# Side-chain changes in a minibinder against an Epilithonimonas DUF3887 protein

The target is a DUF3887 domain-containing protein from Epilithonimonas.

Target sequence: MKKLFWLMSLMLFWNCAPKYFLPLPKNNTSNERIDKARSFAEYYYNKCNTKDFSEIQGYVMDVNTKKFGFSPEEIEKYCSKKTERYGKITVGEFNKAITVARPTDFYDYFIFKAKLEKSDSLKYIVVGLFRDKDVIGGMRFTGTANPKLVRTKRKK

Starting binder: MEELIEQFEELIREFYGRFFLDGDDDDDDLERRLREMRRFQRRFQRLVRRFQRFLRQRDDDEDDEEEFREMMELIRFIQRLMFQI

A model of the two together, with the target as the first chain:
């Protein structure tokens, strides 16, 4: 019985994933949440800029996110590569907040422009927060304000 | 089960390197990134199918609950990562 439940859950997770994002409603886009996302991004890139590759402190992060993306080893690899290419990286203006168009994750993305010392290219910093706990779920650096592989649902 | 978890973790590390370390700072062709993403999706799908076969071949032994939980957490993590790309 539990085995059947897990098998069915696997099929639902893999085969039925939605492929679009929606604007995050205003009641979930509080200045407090924006500031938390900004604070984490500023904290992280300040560590990059000052070559501080020690463990993340002062933020509650998803266990797997921390394990695979934010260990001291991963911080050093990421920061060294990014600062070599872009120089000092700072967090710019808030651009927008979006969420996944499905009810299972409660996971929200806060998107900021990046300011780059050595580059004029347009880049963004995307911070993910779990809605129910405001736990940091990830961060990425990207050339677009939207995830490239997920369609935005058409609206007027 | 432990071997499957290790295979999932290794693939996650490769995905992270390709899309978070190397790929995000490039002005790469969106078409190329889509093809690479679909290739990773197929590799993850193969691992999910191996996990499903593993589950079918073992007796329904309630003692596997910790292993199930760990694997499900990894799969949710993978899906969340792929939505960010």
């Amino acid at each position: 019985m539990k085995k059947l439940f897990w098998l069915m859950s696997l099929m639902l997770f893999w085969n039925c994933a939605p492929k679009y994002f929606l604007p995050l409603p205003k009641n979930n886009t509080s200045n407090e949440r924006i500031d938390k996302a900004r604070s984490f991004a500023e904290y992280y890139y300040n560590k990059c800029n000052t070559k501080d590759f020690s463990e993340i402190q002062g933020y509650v992060m998803d266990v797997n996110t921390k394990k695979f993306g934010f260990s001291p080893e991963e911080i050093e690899k990421y920061c060294s590569k990014k600062t070599e290419r872009y120089g000092k990286i700072t967090v710019g203006e808030f651009n927008k907040a979006i969420t996944v168009a499905r009810p299972t994750d409660f996971y929200d993305y806060f998107i900021f422009k990046a300011k780059l010392e050595k580059s004029d290219s347009l880049k963004y910093i995307v911070v993910g927060l779990f809605r129910d706990k405001d736990v940091i779920g990830g961060m990425r650096f990207t050339g677009t304000a939207n995830p490239k592989l997920v369609r935005t649902k058409r609206k007027k | 089960m432990e071997e499957l978890i290790e295979q999932f973790e290794e693939l996650i590390r490769e995905f992270y390197g390709r899309f978070f370390l190397d790929g995000d700072d490039d002005d790469d062709d969106l078409e190329r990134r889509l093809r690479e993403m679909r290739r990773f999706q197929r590799r993850f799908q193969r691992l999910v199918r191996r996990f499903q076969r593993f589950l079918r071949q073992r007796d329904d032994d309630e003692d596997d609950e910790e292993e199930f939980r760990e694997m499900m957490e990894l799969i949710r993590f993978i899906q969340r990562l792929m939505f960010q790309i």

Every structure here is a computed model, and every statement about binding is a prediction drawn from such models, not a measurement.

Step 1. Where Phe83 to Asp is made in the binder's third helix, predicted affinity climbs. The phenylalanine rests against target Pro18 and Phe21, whereas the aspartate touches target Lys19 and forms a salt bridge with Arg102. Pairing with this basic patch plausibly outweighs both the lost ring contacts and the nearby negative charge of target Asp105, although the binder also repositions. This design becomes the reference.

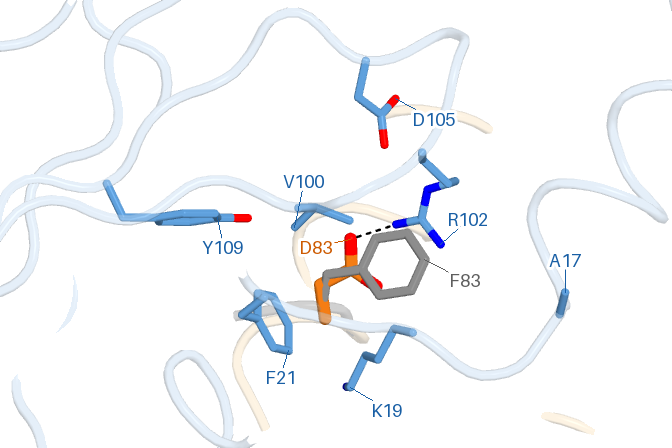
Phe83 to Asp near target Lys19, Phe21, Arg102 and Asp105, with the old side chain gray, the new one orange and target residues blue. The close-ups each come from a single predicted structure, whose polar contacts are dashed; the text counts only contacts that most of the models share.

Step 2. Following Tyr16 to Arg in the first helix and Asp24 to Glu in the loop after it, the binder is predicted to bind less tightly. Position 16 trades contact with target Gly69 for a salt bridge to Glu74. Glu24 keeps the bridge to target Arg85 and adds Lys82, Lys123 and a hydrogen bond to Tyr86. However, the binder settles differently and its Phe20 leaves target Arg140. Extra charge pairs need not help, and neither change is kept.

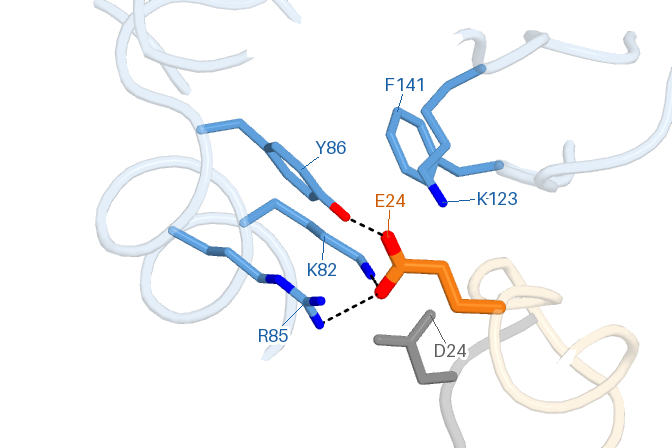
Asp24 to Glu, with target Lys82, Arg85, Tyr86, Lys123 and Phe141.

Step 3. Were the binder to take on Asp27 to Glu in that loop and Phe68 to Met in the third helix, the expected result would be an improvement in binding. Asp27 has no stable partner, while the longer glutamate reaches target Arg85. The flexible methionine lies against target Trp6 instead of Phe5 and Met8. The binder moves, bringing its Phe44 and Gln45 onto target Trp14 and its Val48 onto Leu10. Either change could be responsible, and both enter the reference.

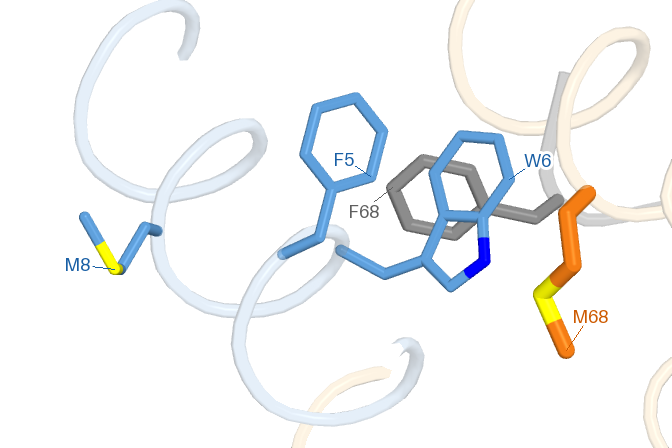
Phe68 to Met, with target Phe5, Trp6 and Met8.

Step 4. With the new reference as the baseline, Tyr16 to Arg and Asp24 to Glu sharply lower predicted affinity. Arg16 again pairs with target Glu74, giving up the tyrosine's contacts with Phe68 and Gly69. This time Glu24 only grazes target Lys123, where the aspartate bridges Lys82 and Arg85. The pair fares poorly in both backgrounds despite very different Glu24 contacts, which casts suspicion on losing the tyrosine without proving it. The reference stands.

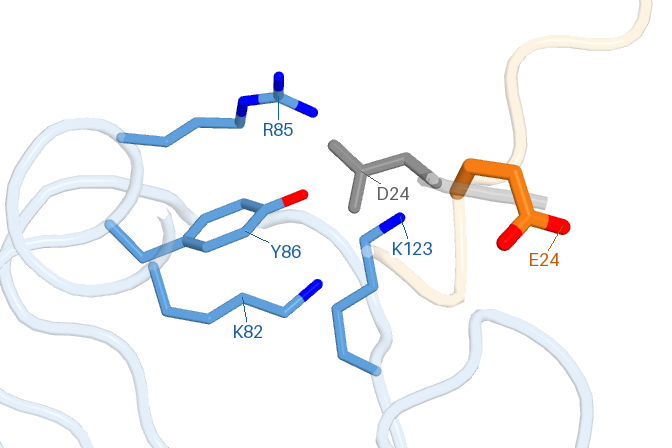
Asp24 to Glu, with target Lys82, Arg85, Tyr86 and Lys123.

Step 5. Binding after Arg39 to Gln, in the binder's second helix, is predicted to be weaker. Neither side chain has a lasting contact with the target. A hydrogen bond from binder Gln79 to the backbone of target Asn15 disappears, but the local contacts do not explain the result. Arg39 stays.

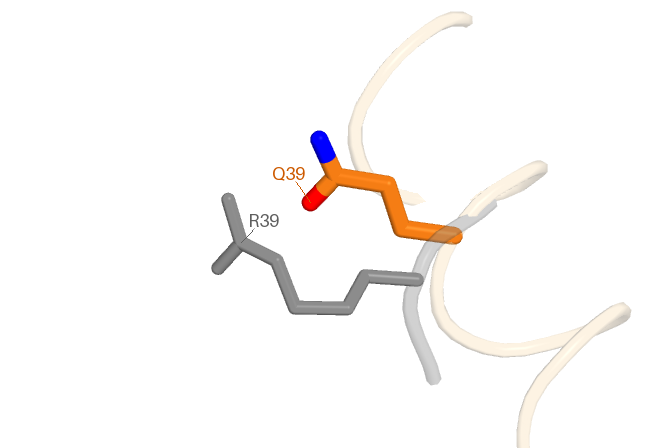
Arg39 to Gln, with no target residue close enough to draw.

Step 6. Where Glu65 to Val is made in the third helix, the binder's predicted affinity is essentially preserved. The glutamate's salt bridge with target Lys2 gives way to a faint contact with Trp6. That bridge seems to contribute little, as is common for charge pairs that must compete with water. With nothing gained, the reference keeps Glu65.

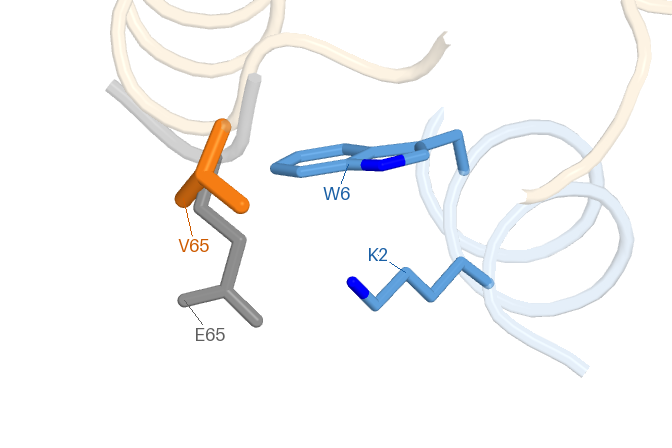
Glu65 to Val, with target Lys2 and Trp6.

Step 7. Following Arg13 to Phe in the first helix, the binder is expected to bind about as tightly as the reference. Both side chains lean on target Phe68. Arginine's hydrocarbon stem and flat head can cover an aromatic ring, which may be why phenylalanine offers no advantage. The change is not adopted.

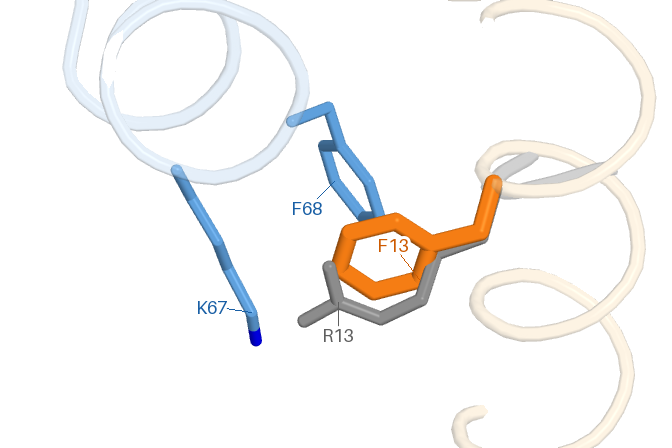
Arg13 to Phe, with target Lys67 and Phe68.

Step 8. Were the binder to take on Gln45 to Tyr in the second helix, the predicted result would be a loss of binding. Glutamine both touches target Trp14 and hydrogen-bonds to it, while tyrosine keeps only the touch. Binder Gln79 also loses its bond to target Asn15. A slim amide probably fits this spot better than a bulky ring, and Gln45 remains.

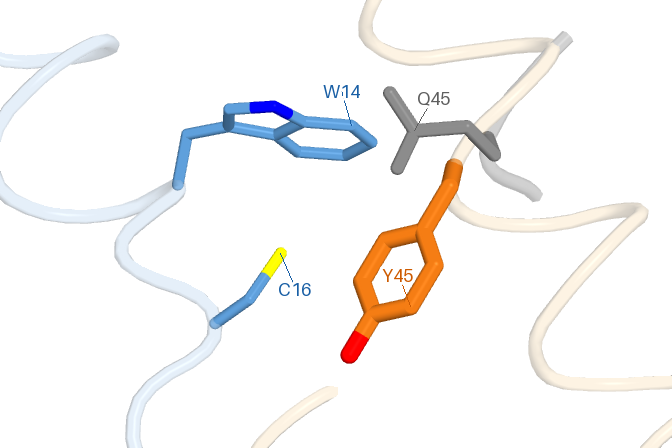
Gln45 to Tyr, with target Trp14 and Cys16.

Step 9. Relative to the reference, Asp22 to Phe in the loop and Phe77 to Leu in the third helix greatly lower predicted affinity. Phe22 still touches target Lys81 but cannot form the aspartate's salt bridges to Lys77 and Lys81. Leu77 reaches only target Asn64, where the ring also covers Thr65 and Phe68. The binder is displaced as well. Both losses are plausible causes, and both changes are dropped.

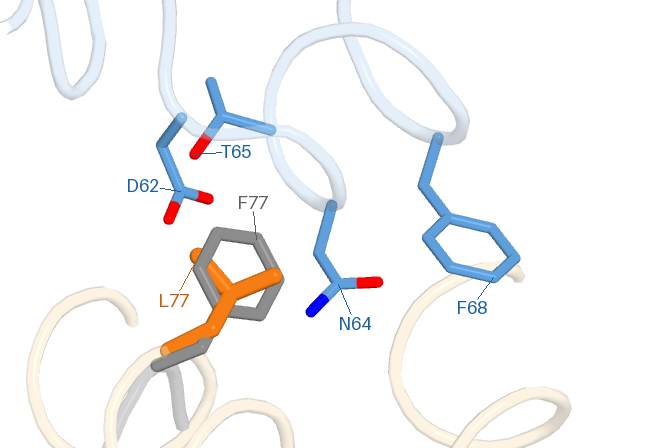
Phe77 to Leu, with target Asp62, Asn64, Thr65 and Phe68.

Step 10. Binding after Arg80 to Asn, in the third helix, is weaker in the model. Arginine forms a salt bridge with target Asp62 and lies along Asp105, Tyr107 and Phe130. The short, neutral asparagine keeps only Tyr107, and a new hydrogen bond from binder Gln84 to that tyrosine does not appear to compensate. This site seems to need reach and positive charge, so Arg80 is retained.

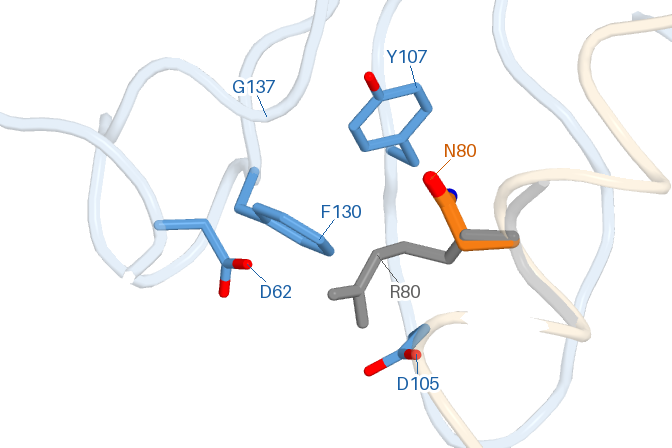
Arg80 to Asn, with target Asp62, Asp105, Tyr107 and Phe130.

Step 11. Where Arg58 to Glu is made in the binder's second loop, computed affinity holds roughly level. Backbone hydrogen bonds from binder positions 56 and 58 to target Lys3 vanish, suggesting that this edge of the interface matters little. The bond from binder Gln79 to target Asn15 goes too, so its loss alone is unlikely to explain steps 5 and 8. The reference is unchanged.

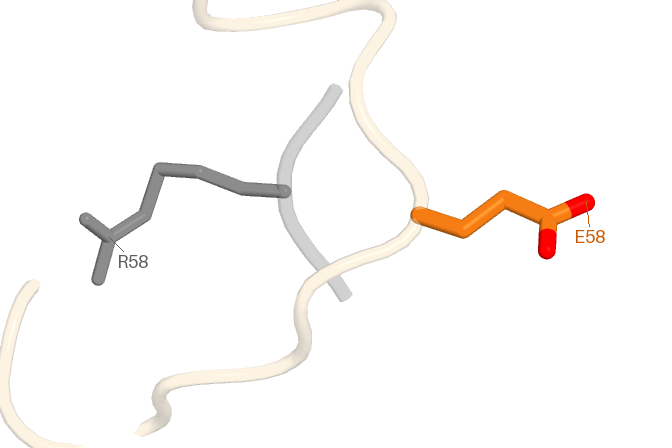
Arg58 to Glu, with no target residue near enough to show.

Step 12. Following Leu21 to Asp in the first helix and Arg76 to Phe in the third, the binder is predicted to bind far less tightly. Leucine sits against target Glu74 and Tyr78. Aspartate keeps Tyr78, leaves Glu74, touches Phe141 and pairs with Lys82. Phe76 maintains contact with target Phe13 but forfeits the arginine's salt bridge to Asp105. Removing either a nonpolar contact or a matched charge could be the cost, and neither change is carried forward.

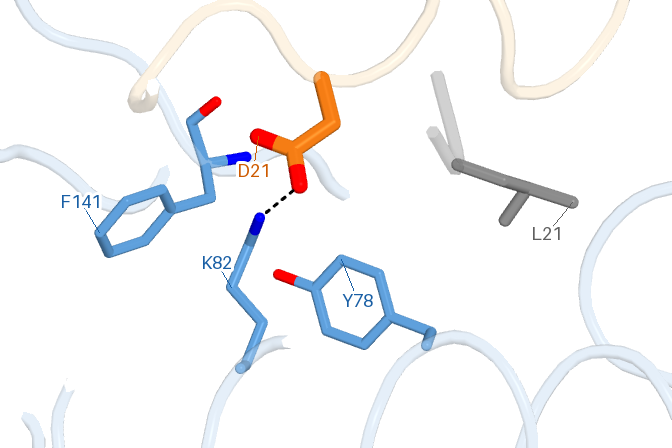
Leu21 to Asp, with target Tyr78, Lys82 and Phe141 and the old binder laid onto the new pose.

Step 13. Were the binder to take on Gln84 to Met near the end of the third helix, modelled binding would decline. Methionine preserves the contact with target Tyr109 and the backbone hydrogen bond to Arg140, and adds nonpolar contact with Met139 and Arg140. Farther away, binder Tyr16 leaves target Phe68 and binder Leu21 leaves Glu74. The local gains do not account for the outcome, though the first helix may be seated less well. Gln84 stays.

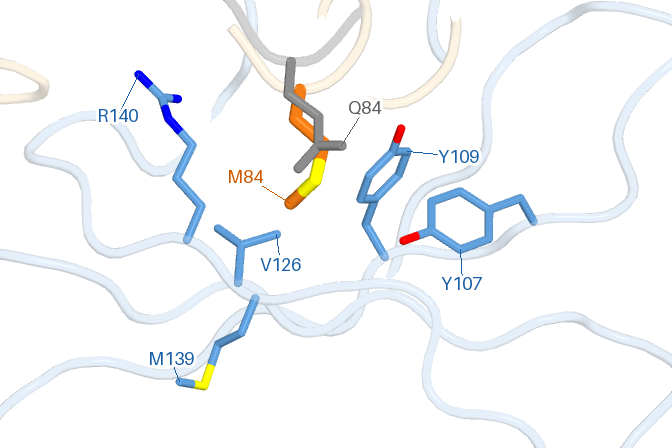
Gln84 to Met, with target Tyr107, Tyr109, Met139 and Arg140.

Step 14. Against the reference, Leu55 to Ala in the second helix and Phe77 to His in the third lower predicted affinity. Alanine is too short to reach the leucine's partners, target Trp6 and Leu7. Histidine holds target Asn64 and Thr65 but, like leucine in step 9, misses Phe68, and the binder again changes position. Reduced nonpolar contact at either site could explain the drop. Both changes are set aside.

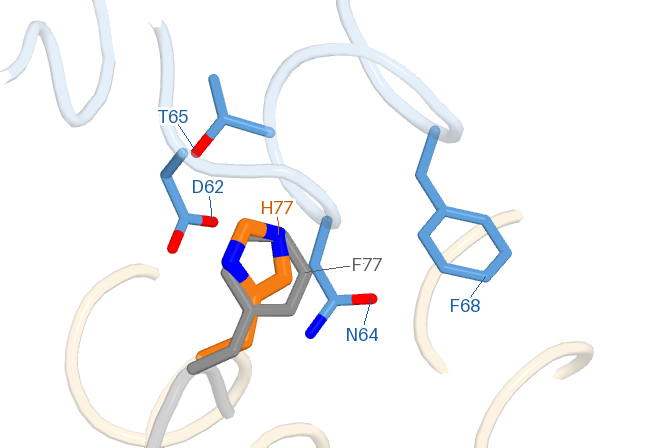
Phe77 to His, with target Asp62, Asn64, Thr65 and Phe68.

Step 15. Binding after Val48 to Leu, in the second helix, is expected to be weaker. Valine nestles against target Leu10 and Trp14, yet the larger leucine makes no persistent contact. Binder Gln45 also loses its hydrogen bond to Trp14, and binder Ile78 parts from the same residue. The extra bulk probably disturbs a close fit around the tryptophan, and Val48 is kept.

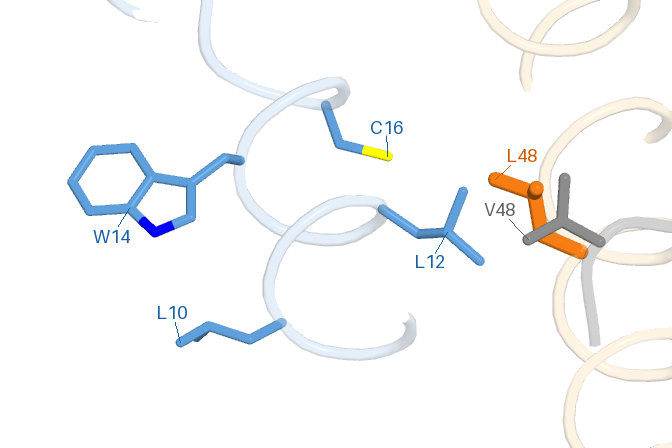
Val48 to Leu, with target Leu10, Leu12, Trp14 and Cys16.

Step 16. Where Asp26 to Glu in the first loop and Phe44 to Leu in the second helix are made, predicted affinity slips. Position 26 switches its salt bridge from target Lys123 to Arg85, while binder Asp24 loses Arg85 and the binder shifts. Leu44 lacks the phenylalanine's contact with target Trp14. Competition within the loop and thinner cover on the tryptophan are both possible causes. The reference takes neither change.

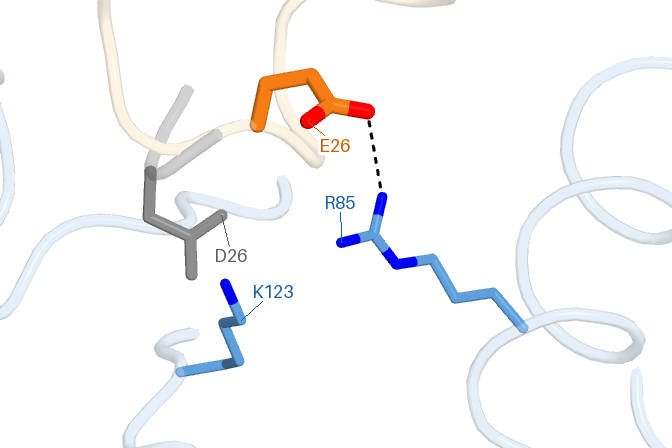
Asp26 to Glu, with target Arg85 and Lys123.

Step 17. Following Asp25 to Glu in the first loop and Glu65 to Lys in the third helix, the binder is predicted to bind about as well as the reference. Asp25 bridges to target Arg140 and hydrogen-bonds to Thr142, Thr144 and the Gly143 backbone. Glu25 instead pairs with target Lys82 and hydrogen-bonds to Tyr86, suggesting that the loop can find alternative partners. Lys65 loses the bridge to target Lys2, which also seems dispensable in step 6. Neither change is kept.

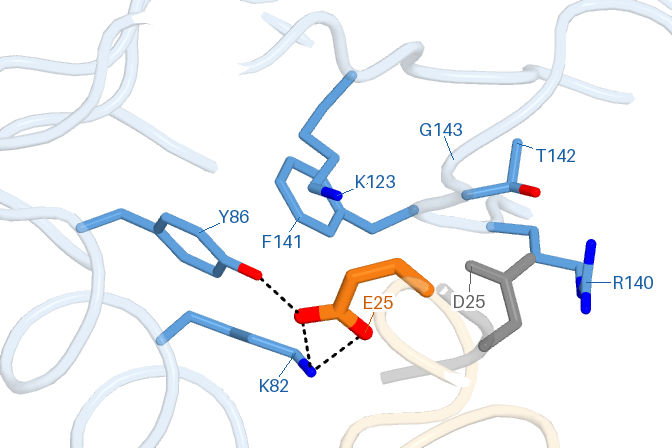
Asp25 to Glu, with target Lys82, Tyr86, Arg140 and Thr142.

The best design overall is the one from step 3, carrying Asp27 to Glu, Phe68 to Met and Phe83 to Asp. It is predicted to bind far better than the starting binder, and its interface is modelled with confidence.

Final binder: MEELIEQFEELIREFYGRFFLDGDDDEDDLERRLREMRRFQRRFQRLVRRFQRFLRQRDDDEDDEEEMREMMELIRFIQRLMDQI

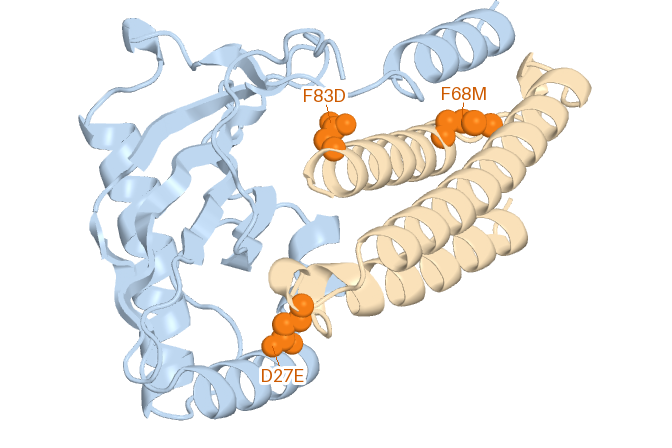
The final complex, with the target pale blue, the binder pale orange and the side chains that differ from the start as orange spheres.

The predictions favor a binder that fits closely around the target's nonpolar Trp6, Leu7, Leu10 and Trp14. Single changes support a compact valine at binder position 48 and a hydrogen-bonding glutamine at 45. Paired changes suggest, less firmly, phenylalanine at 44, leucine at 55 and methionine at 68. They also point to aromatic rings at binder positions 16 and 77 against target Phe68, and to leucine at 21 against target Tyr78.

The models also favor matched charges: aspartate at binder position 83 for target Arg102, arginine at 80 for target Asp62 and, more tentatively, arginine at 76 for target Asp105. An acidic binder loop, Asp22 and Asp24 through Glu27, complements target Lys77, Lys81, Lys82, Arg85, Lys123 and Arg140. Arg39 and Gln84 of the binder are preferred to the replacements tried, for unclear reasons, while positions 13, 25, 58 and 65 appear tolerant. The predictions argue against adding bulk at 45 or 48 beside target Trp14, replacing Arg80 with a short neutral residue, and giving up nonpolar contacts in exchange for extra salt bridges.